A methionine on a β-strand, flanked by other hydrophobic residues, marks this site on RPABC1, a subunit shared by RNA polymerases I, II and III. The binder is a nanobody, numbered sequentially along its chain. All structures and outcomes here are unverified predictions from a structural model, not measurements.

Target sequence: MDDEAETYKLWRIRKTVLQMCHDRGYLVSQDELDQSLEQFKGVFGDKPSEGKPARSQLIVMVAHNDDPTDTLIVQFPDNPKIGVDPIKGFFKKMQGDAKNARIPHSILVVQIGLTPAARELIGELQNKKFSFEVFLESELLINITEHHLVPKHVILTPEEKQELLNR

Starting binder: QVQLVETGGGLVQAGGSLRLSCAASGNTSNILLMGWFRQAPGKQRELVAAIQSTGFTVYADSVKGRFTISRDNTKGSVYLQMNSLKPEDTAVYYCAAFGFDSSGYLQEYWGRGTQVTVSS

Predicted starting complex, target first:
Amino acid sequence: MDDEAETYKLWRIRKTVLQMCHDRGYLVSQDELDQSLEQFKGVFGDKPSEGKPARSQLIVMVAHNDDPTDTLIVQFPDNPKIGVDPIKGFFKKMQGDAKNARIPHSILVVQIGLTPAARELIGELQNKKFSFEVFLESELLINITEHHLVPKHVILTPEEKQELLNR
Amino acid sequence: QVQLVETGGGLVQAGGSLRLSCAASGNTSNILLMGWFRQAPGKQRELVAAIQSTGFTVYADSVKGRFTISRDNTKGSVYLQMNSLKPEDTAVYYCAAFGFDSSGYLQEYWGRGTQVTVSS
């Protein structure tokens, strides 16, 4: 994929992520929501083959409108296929083992997918107090401004976990 | 590998101003996002403001228009200008930095915090 096409794709993916965060009630600046392709190029570059941008630079951090303790970070790994090691890192930081879940919600945007071991580990995270979600790039190329598209991943609160266990 | 030290806290009357500074040392070239969080006694830590290496900023709704975050990329320092302070801004303020290590894991670094007390 040439740099022009990749730049367009990265812009679309990040724009979709920001809209999704906004739709979930997170504070996203209007400048970021309405960022044009040309503005994206000016900030991040248009030569992804040269690391302009590196995917990791697309990072997003937002806080919820109603609850500033509800902080969400969105990450874009540079590796096309994500193995178990990056997921273990997130897992440790989201558990008390990393001395506090200071960022309670994480989204990981992956290019191609997860290894089977990484997939199994993410399943274990769904039984924890903190949320950890994974999206494929292809899932995020859909225009979510129509407000109908919701990821299938489940975010468990303590109340939702208790409800699930009561079944 | 990265150490963060906050300064600039203290006691101030409501309506006053403070400027917090966060000095970063170590290998700061890999830091993609820096920010300020605060924690009042008996409450959970909450985001106050963050700034990306690109210059994009985010603010908690309760501080918009009153607080301004800025970053000196050459020094790896971040600043929080706090104006029109209110008693509810009383908290320990923590500097945080986020970046990827060589293995592709997100690393988070936290300072020890600086106390801000706003009297009525």
């Amino acid at each position: 994929m040439d740099d022009e096409a990749e730049t367009y794709k990265l812009w679309r993916i990040r724009k979709t992520v920001l809209q999704m965060c906004h739709d979930r009630g997170y504070l996203v600046s209007q400048d970021e929501l309405d960022q044009s392709l040309e503005q994206f190029k000016g900030v991040f570059g248009d030569k992804p083959s040269e690391g302009k941008p590196a995917r990791s630079q697309l990072i997003v951090m937002v806080a919820h409108n109603d609850d500033p303790t509800d902080t969400l970070i969105v990450q874009f790994p540079d590796n096309p296929k994500i193995g178990v090691d990056p997921i273990k890192g997130f897992f440790k930081k989201m558990q008390g083992d990393a001395k506090n879940a200071r960022i309670p919600h994480s989204i990981l945007v992956v290019q191609i997918g997860l290894t089977p071991a990484a997939r199994e580990l993410i399943g274990e995270l769904q039984n924890k107090k903190f949320s950890f979600e994974v999206f494929l790039e292809s899932e995020l190329l859909i225009n979510i401004t129509e407000h109908h598209l919701v990821p299938k991943h489940v975010i468990l609160t303590p109340e939702e976990k208790q409800e699930l266990l009561n079944r | 590998q990265v150490q963060l030290v906050e300064t600039g806290g203290g006691l101030v009357q409501a309506g006053g101003s403070l400027r917090l500074s966060c000095a970063a040392s170590g290998n700061t070239s890999n830091i993609l996002l820096m920010g300020w969080f605060r924690q009042a006694p008996g409450k959970q830590r909450e985001l106050v403001a963050a700034i990306q290496s690109t210059g994009f900023t985010v603010y908690a709704d309760s501080v918009k228009g009153r607080f301004t975050i800025s970053r000196d990329n050459t020094k790896g320092s971040v600043y929080l200008q706090m104006n029109s302070l209110k008693p509810e801004d009383t908290a320990v303020y923590y500097c945080a930095a986020f970046g990827f290590d060589s293995s592709g894991y997100l690393q988070e670094y936290w300072g020890r915090g600086t106390q801000v007390t706003v009297s009525s």

That methionine is the target's M61, and the binder initially covers it with L33, F37, L47 and F98. Each step swaps binder residues in the parent, meaning the best design so far.

Problem: Does Q52R+F98L+F100Y improve binding over the starting design?

Solution: No, predicted binding declines sharply. In the parent, Q52 of CDR2 hydrogen-bonds to target R14 and the I59 backbone. In CDR3, F98 lies against target M61 and I103, and F100 against S56 and Q75. The variant has no reliable pose. An arginine near target R14 could be repelled, but any of the swaps may be responsible.

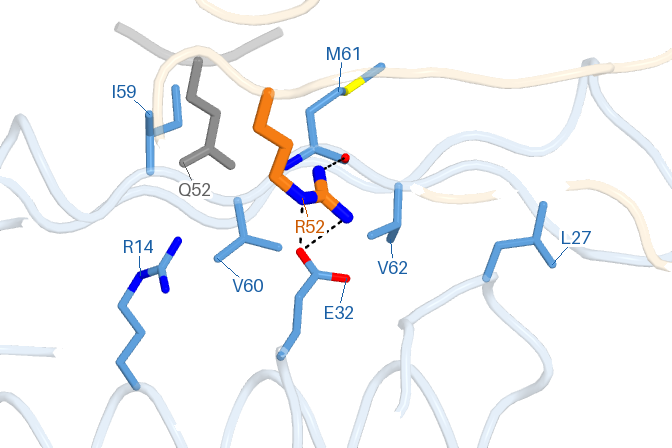
Q52R near target R14, E32 and I59, with the old side chain gray, the new one orange and target residues blue. Only one of the repeated predictions is pictured each time, with dashes for its possible hydrogen bonds; a bond that most other predictions lack is treated as absent in the text.

Problem: Does V58N+Q107N raise, lower or preserve binding?

Solution: It raises predicted binding, and this design becomes the parent. V58 in CDR2 only grazes the target, whereas N58 hydrogen-bonds to target E32 and rests on V62. In CDR3, N107 turns a faint contact with target K93 into a hydrogen bond. Both short amides find polar partners, so either may contribute.

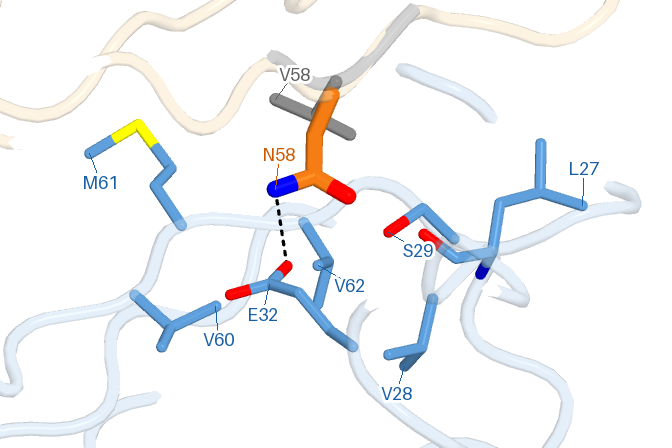
V58N beside target S29, E32 and V62.

Problem: Imagine a binder differing from the parent only by L33E. How would its affinity compare?

Solution: Its predicted affinity is far lower. L33 in CDR1 sits on target I59, V60 and M61, and with glutamate the model cannot place the binder confidently. Burying a charge on this hydrophobic strand probably costs too much.

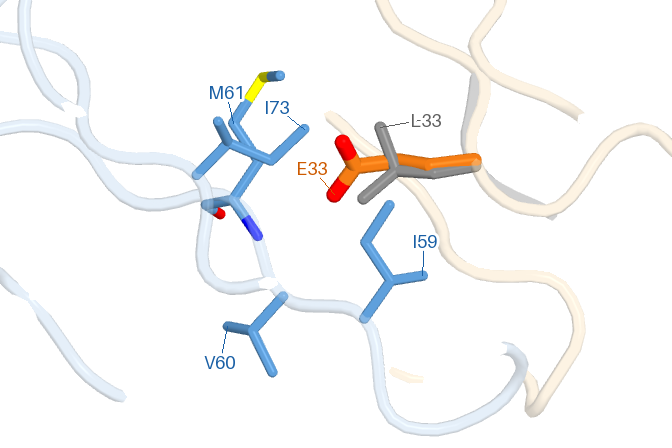
L33E, overlaid on the parent's pose, with target I59, V60 and M61.

Problem: How does Y59W+E108D affect the bound state?

Solution: The modelled complex is destabilised. Binder position 59, in CDR2, only brushes target L27 with either ring. In CDR3, D108 keeps the contact that E108 makes with target K93 and adds a salt bridge, while N107 loses its hydrogen bond to that lysine. These contacts do not clearly explain the decline.

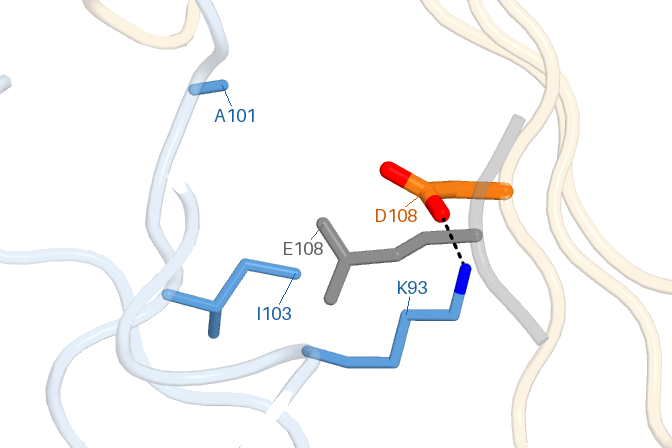
E108D with target K93, A101 and I103.

Problem: Would you expect Y105A to help the binder engage the target?

Solution: Yes, it is predicted to help, and it is carried forward. Y105 in CDR3 hydrogen-bonds to the backbone of target D85 and leans on D85, P86 and G89. Alanine keeps only the P86 contact, and N107 loses its bond to target K93. However, binder S103 gains a backbone hydrogen bond to target N79, and binder A50 reaches M61. In this parent, removing the ring may let the loop settle differently.

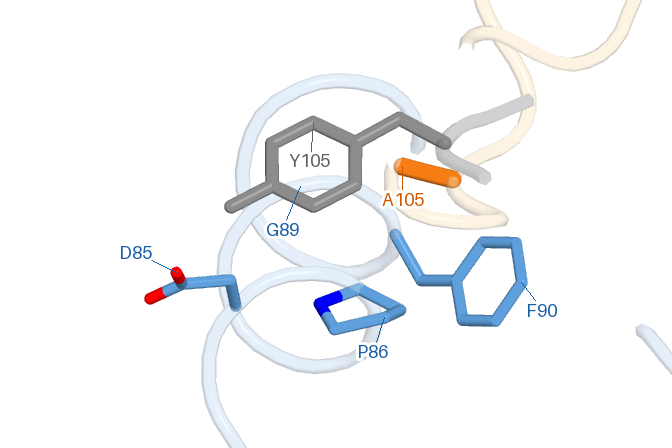
Y105A against target D85, P86 and G89.

Problem: Does L33N+F56M bind better than the parent?

Solution: No, computed binding falls steeply. The parent has L33 on the hydrophobic strand and F56, in CDR2, against target E32, V43 and F44. No dependable pose emerges for the variant. A polar residue at 33 is a plausible cause, given the glutamate result, though F56M is not tested separately.

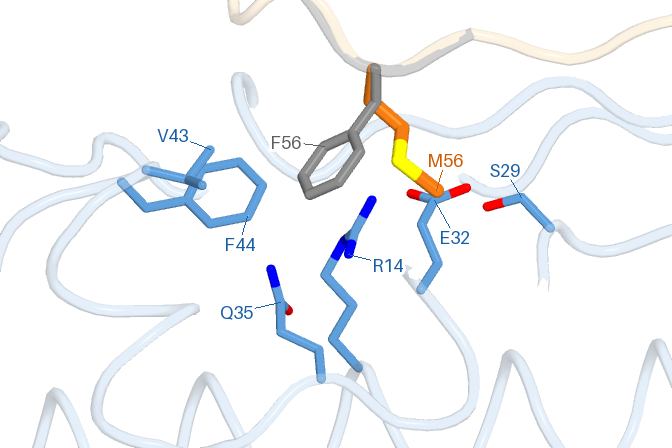
F56M, overlaid on the parent's pose, with target E32, V43 and F44.

Problem: Is binding raised, lowered or preserved by T57G+F98L?

Solution: Predicted binding is greatly lowered. Position 57 in CDR2 hardly meets target S29 before or after. L98 keeps the phenylalanine's contacts with target M61 and I103 and adds I73, but binder F37, F100 and S103 lose their holds on target I103, Q75 and N79 respectively. The ring may support its neighbours, or glycine may loosen CDR2. Both variants containing F98L fare badly, but neither isolates it.

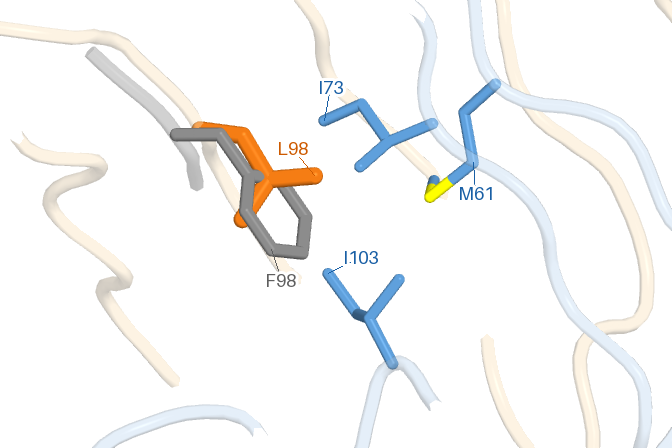
F98L among target M61, I73 and I103.

Problem: How would the affinity of a Q52T+G104D version compare with the parent's?

Solution: Modelled affinity is higher, making this the new parent. T52 gives up the glutamine's hydrogen bond to the backbone of target I59. In CDR3, where G104 makes only glancing contacts, D104 nestles against target P77, N79 and I82, hydrogen-bonding to N79 and the D78 backbone. A short carboxylate suits the hydrogen-bond donors of such a loop. That is a plausible source of the gain, although the two swaps arrive together.

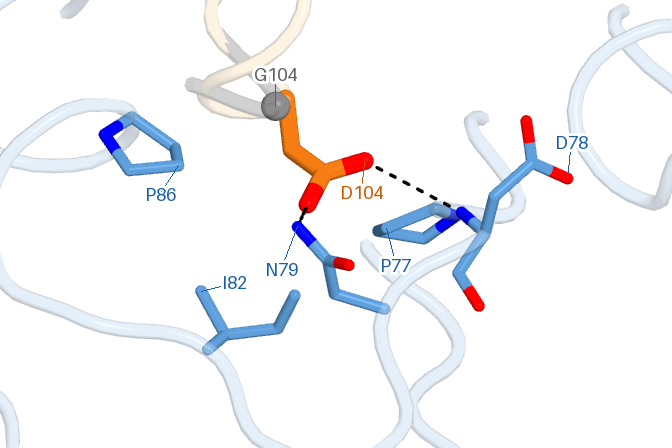
G104D beside target P77, D78, N79 and I82.

Problem: What does L33R do to the bound state?

Solution: It strongly destabilises the predicted complex. The leucine lies on target I59 and M61, and arginine leaves the binder without a trustworthy pose. Since both charges fare badly here, the likely need is for a nonpolar side chain that fits the strand.

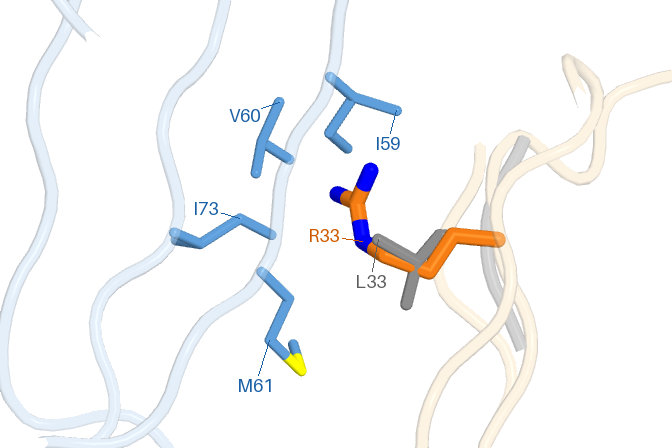
L33R, overlaid on the parent's pose, with target I59, M61 and I73.

Problem: Should S103L+A105Y help engagement?

Solution: No, it is expected to hinder it. In CDR3, S103 rests on target D85, while L103 merely skims N79 and P86. Y105 regains the ring's contacts with target D85, P86 and G89, including the backbone hydrogen bond. Framework R45 loses contact with target R102. Leucine may suit this polar spot poorly, or the ring may again constrain the loop.

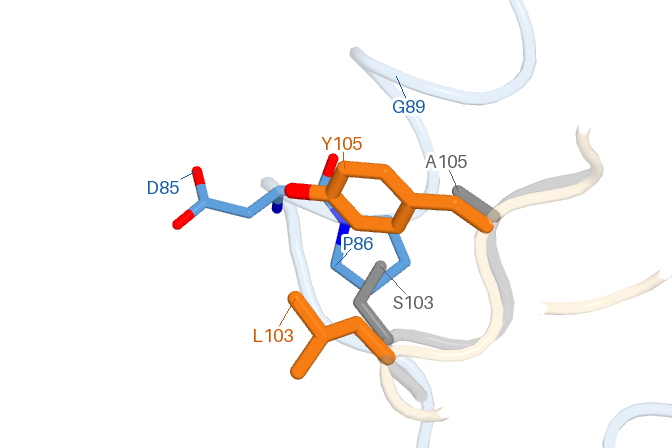
A105Y and S103L near target D85, P86 and G89.

Problem: Compared with the parent, does N58V+A105F improve binding?

Solution: No, binding declines in the model. Valine cannot make the hydrogen bonds that N58 forms with target E32 and the M61 backbone, and it loses the V62 contact too. F105 reaches target P86 and F90, beyond alanine's light touch. The new hydrophobic contact may not repay the lost polar ones, but the two effects cannot be separated.

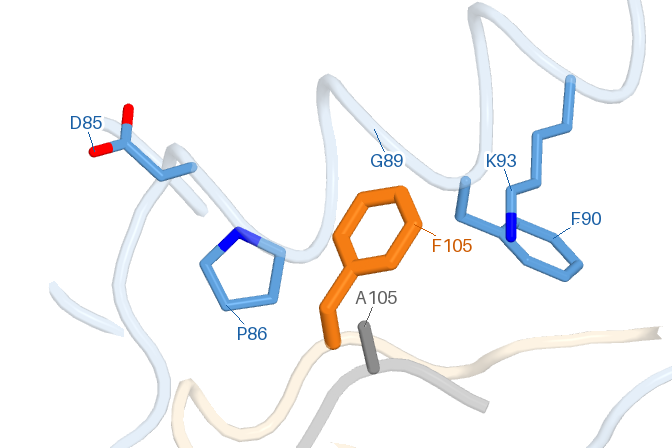
A105F with target P86, F90 and K93.

Problem: Does F56P+E108S raise binding, lower it or preserve it?

Solution: Predicted binding is about preserved, and the parent stays. P56 keeps only target V43 of the phenylalanine's three partners. S108 gives up the salt bridge that E108 makes with target K93 in this parent. Framework R45 shifts from the like-charged target R102 toward K99 and N100. Either the lost contacts matter little or that shift offsets them.

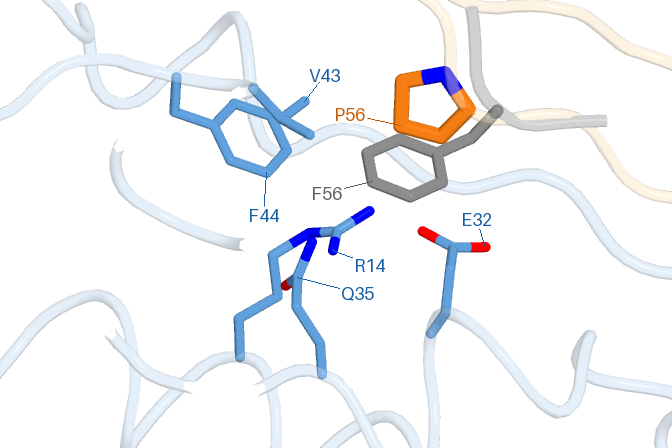
F56P near target E32, V43 and F44.

Problem: Picture the parent with F56P+F100N+A105Y. How does its affinity compare?

Solution: Computed affinity is higher, and all three swaps are kept. P56 touches target E32 and V43 but not F44, and N100 largely gives up the phenylalanine's contacts with target S56 and Q75. Y105 now lies differently, along target D85, K88 and G89, with a hydrogen bond to K92. Binder R45 again leaves target R102. A smaller residue at 100 may let CDR3 seat the tyrosine better, though no swap can be credited alone.

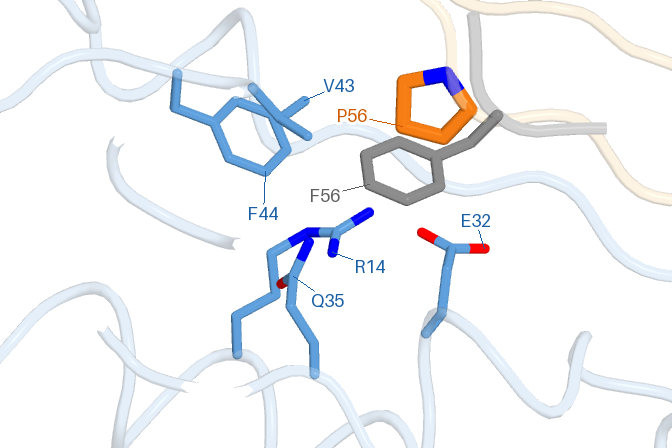
F56P with target E32, Q35 and V43.

Problem: How would you characterise the effect of T54R+Y59K on the bound state?

Solution: The bound state is predicted to be destabilised. In CDR2, T54 touches target F44 and Q57, while R54 hydrogen-bonds to Q57 but leaves F44. K59, like the tyrosine, scarcely reaches target L27. Binder N58 loses its hydrogen bonds to target E32 and the S29 backbone, and T52 slips off target I59, suggesting that the swaps disturb the seating of CDR2.

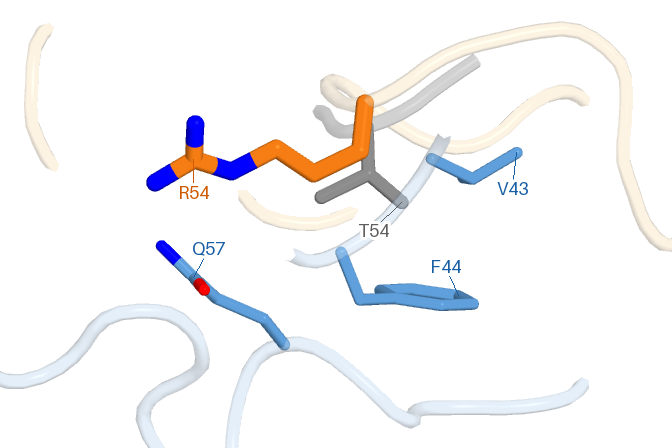
T54R beside target V43, F44 and Q57.

Problem: Would L32K+D104L help the binder engage?

Solution: No, it should hinder engagement severely, according to the model. K32 in CDR1 keeps the leucine's contacts with target S56 and I59 and adds a hydrogen bond to S56. L104 abandons the aspartate's hydrogen bonds to target D78 and N79, moving among target I82, P86, I87, L108 and F132. Losing that polar anchor may outweigh the hydrophobic contacts, although a charge beside target I59 could also hurt.

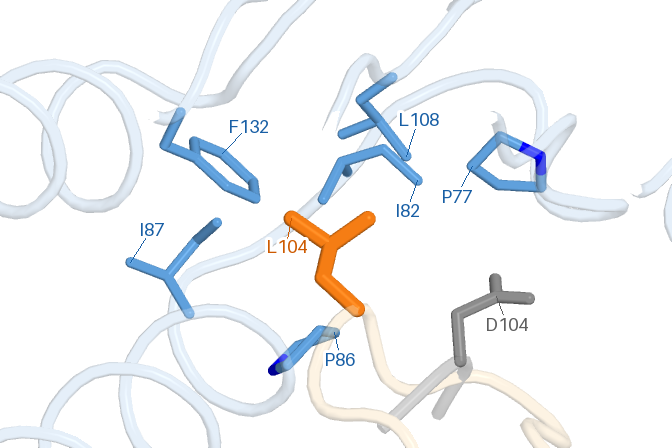
D104L, with the parent overlaid on the new pose, among target I82, P86, I87 and F132.

Problem: Does the E108Y version have improved binding?

Solution: No, predicted binding is on a par, and the parent is retained. E108 touches only target K93. Tyrosine spreads over target F90, K93 and D97 and hydrogen-bonds to the last two, while binder D104 loses contact with target P86 and R45 with target N100. The gains may simply balance the losses.

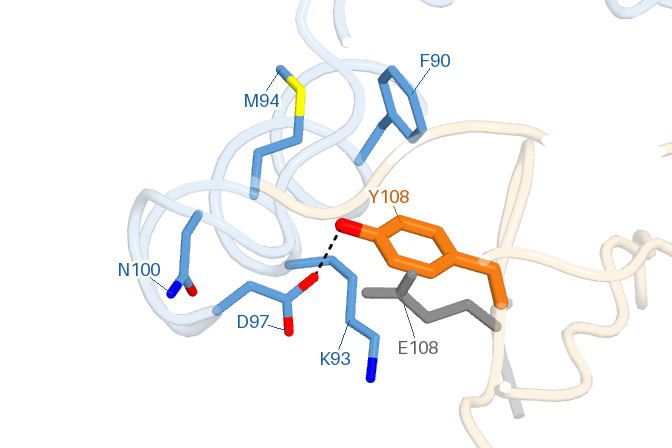
E108Y against target F90, K93 and D97.

The best design overall comes from the F56P+F100N+A105Y step. It differs from the start by Q52T+F56P+V58N+F100N+G104D+Q107N, with tyrosine restored at 105. It is predicted to bind far better than the starting design, and its modelled interface is confident.

Final binder: QVQLVETGGGLVQAGGSLRLSCAASGNTSNILLMGWFRQAPGKQRELVAAITSTGPTNYADSVKGRFTISRDNTKGSVYLQMNSLKPEDTAVYYCAAFGNDSSDYLNEYWGRGTQVTVSS

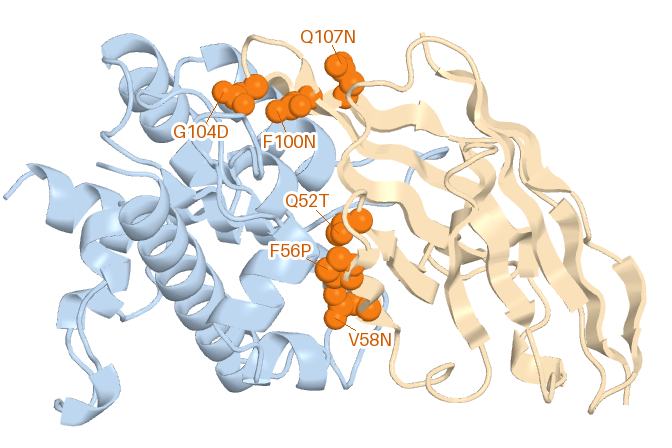
The final complex, with the target pale blue, the binder pale orange and side chains that differ from the start as orange spheres.

The predictions favor a hydrophobic core over the target's I59 and M61, formed by binder L33, F37, L47 and F98. Leucine at 33 has the clearest support, since either charge alone undoes the modelled interface. Phenylalanine at 98 looks worth keeping, though that evidence comes from combined swaps.

Around this core, the favored designs use short polar side chains: asparagine at 58 for target E32, and aspartate at 104 for target N79 and the neighbouring backbone. Position 105 depends on context, with alanine preferred in an earlier parent and tyrosine, bonded to target K92, in the best design. Positions 56 and 100 can do without aromatic rings, and 108 tolerates varied side chains.

The predictions argue against charged or polar residues at 33 and, less firmly, against hydrophobic replacements at 58 and 104 or added positive charge in CDR2. An extra salt bridge or a larger contact patch does not by itself bring better predicted binding.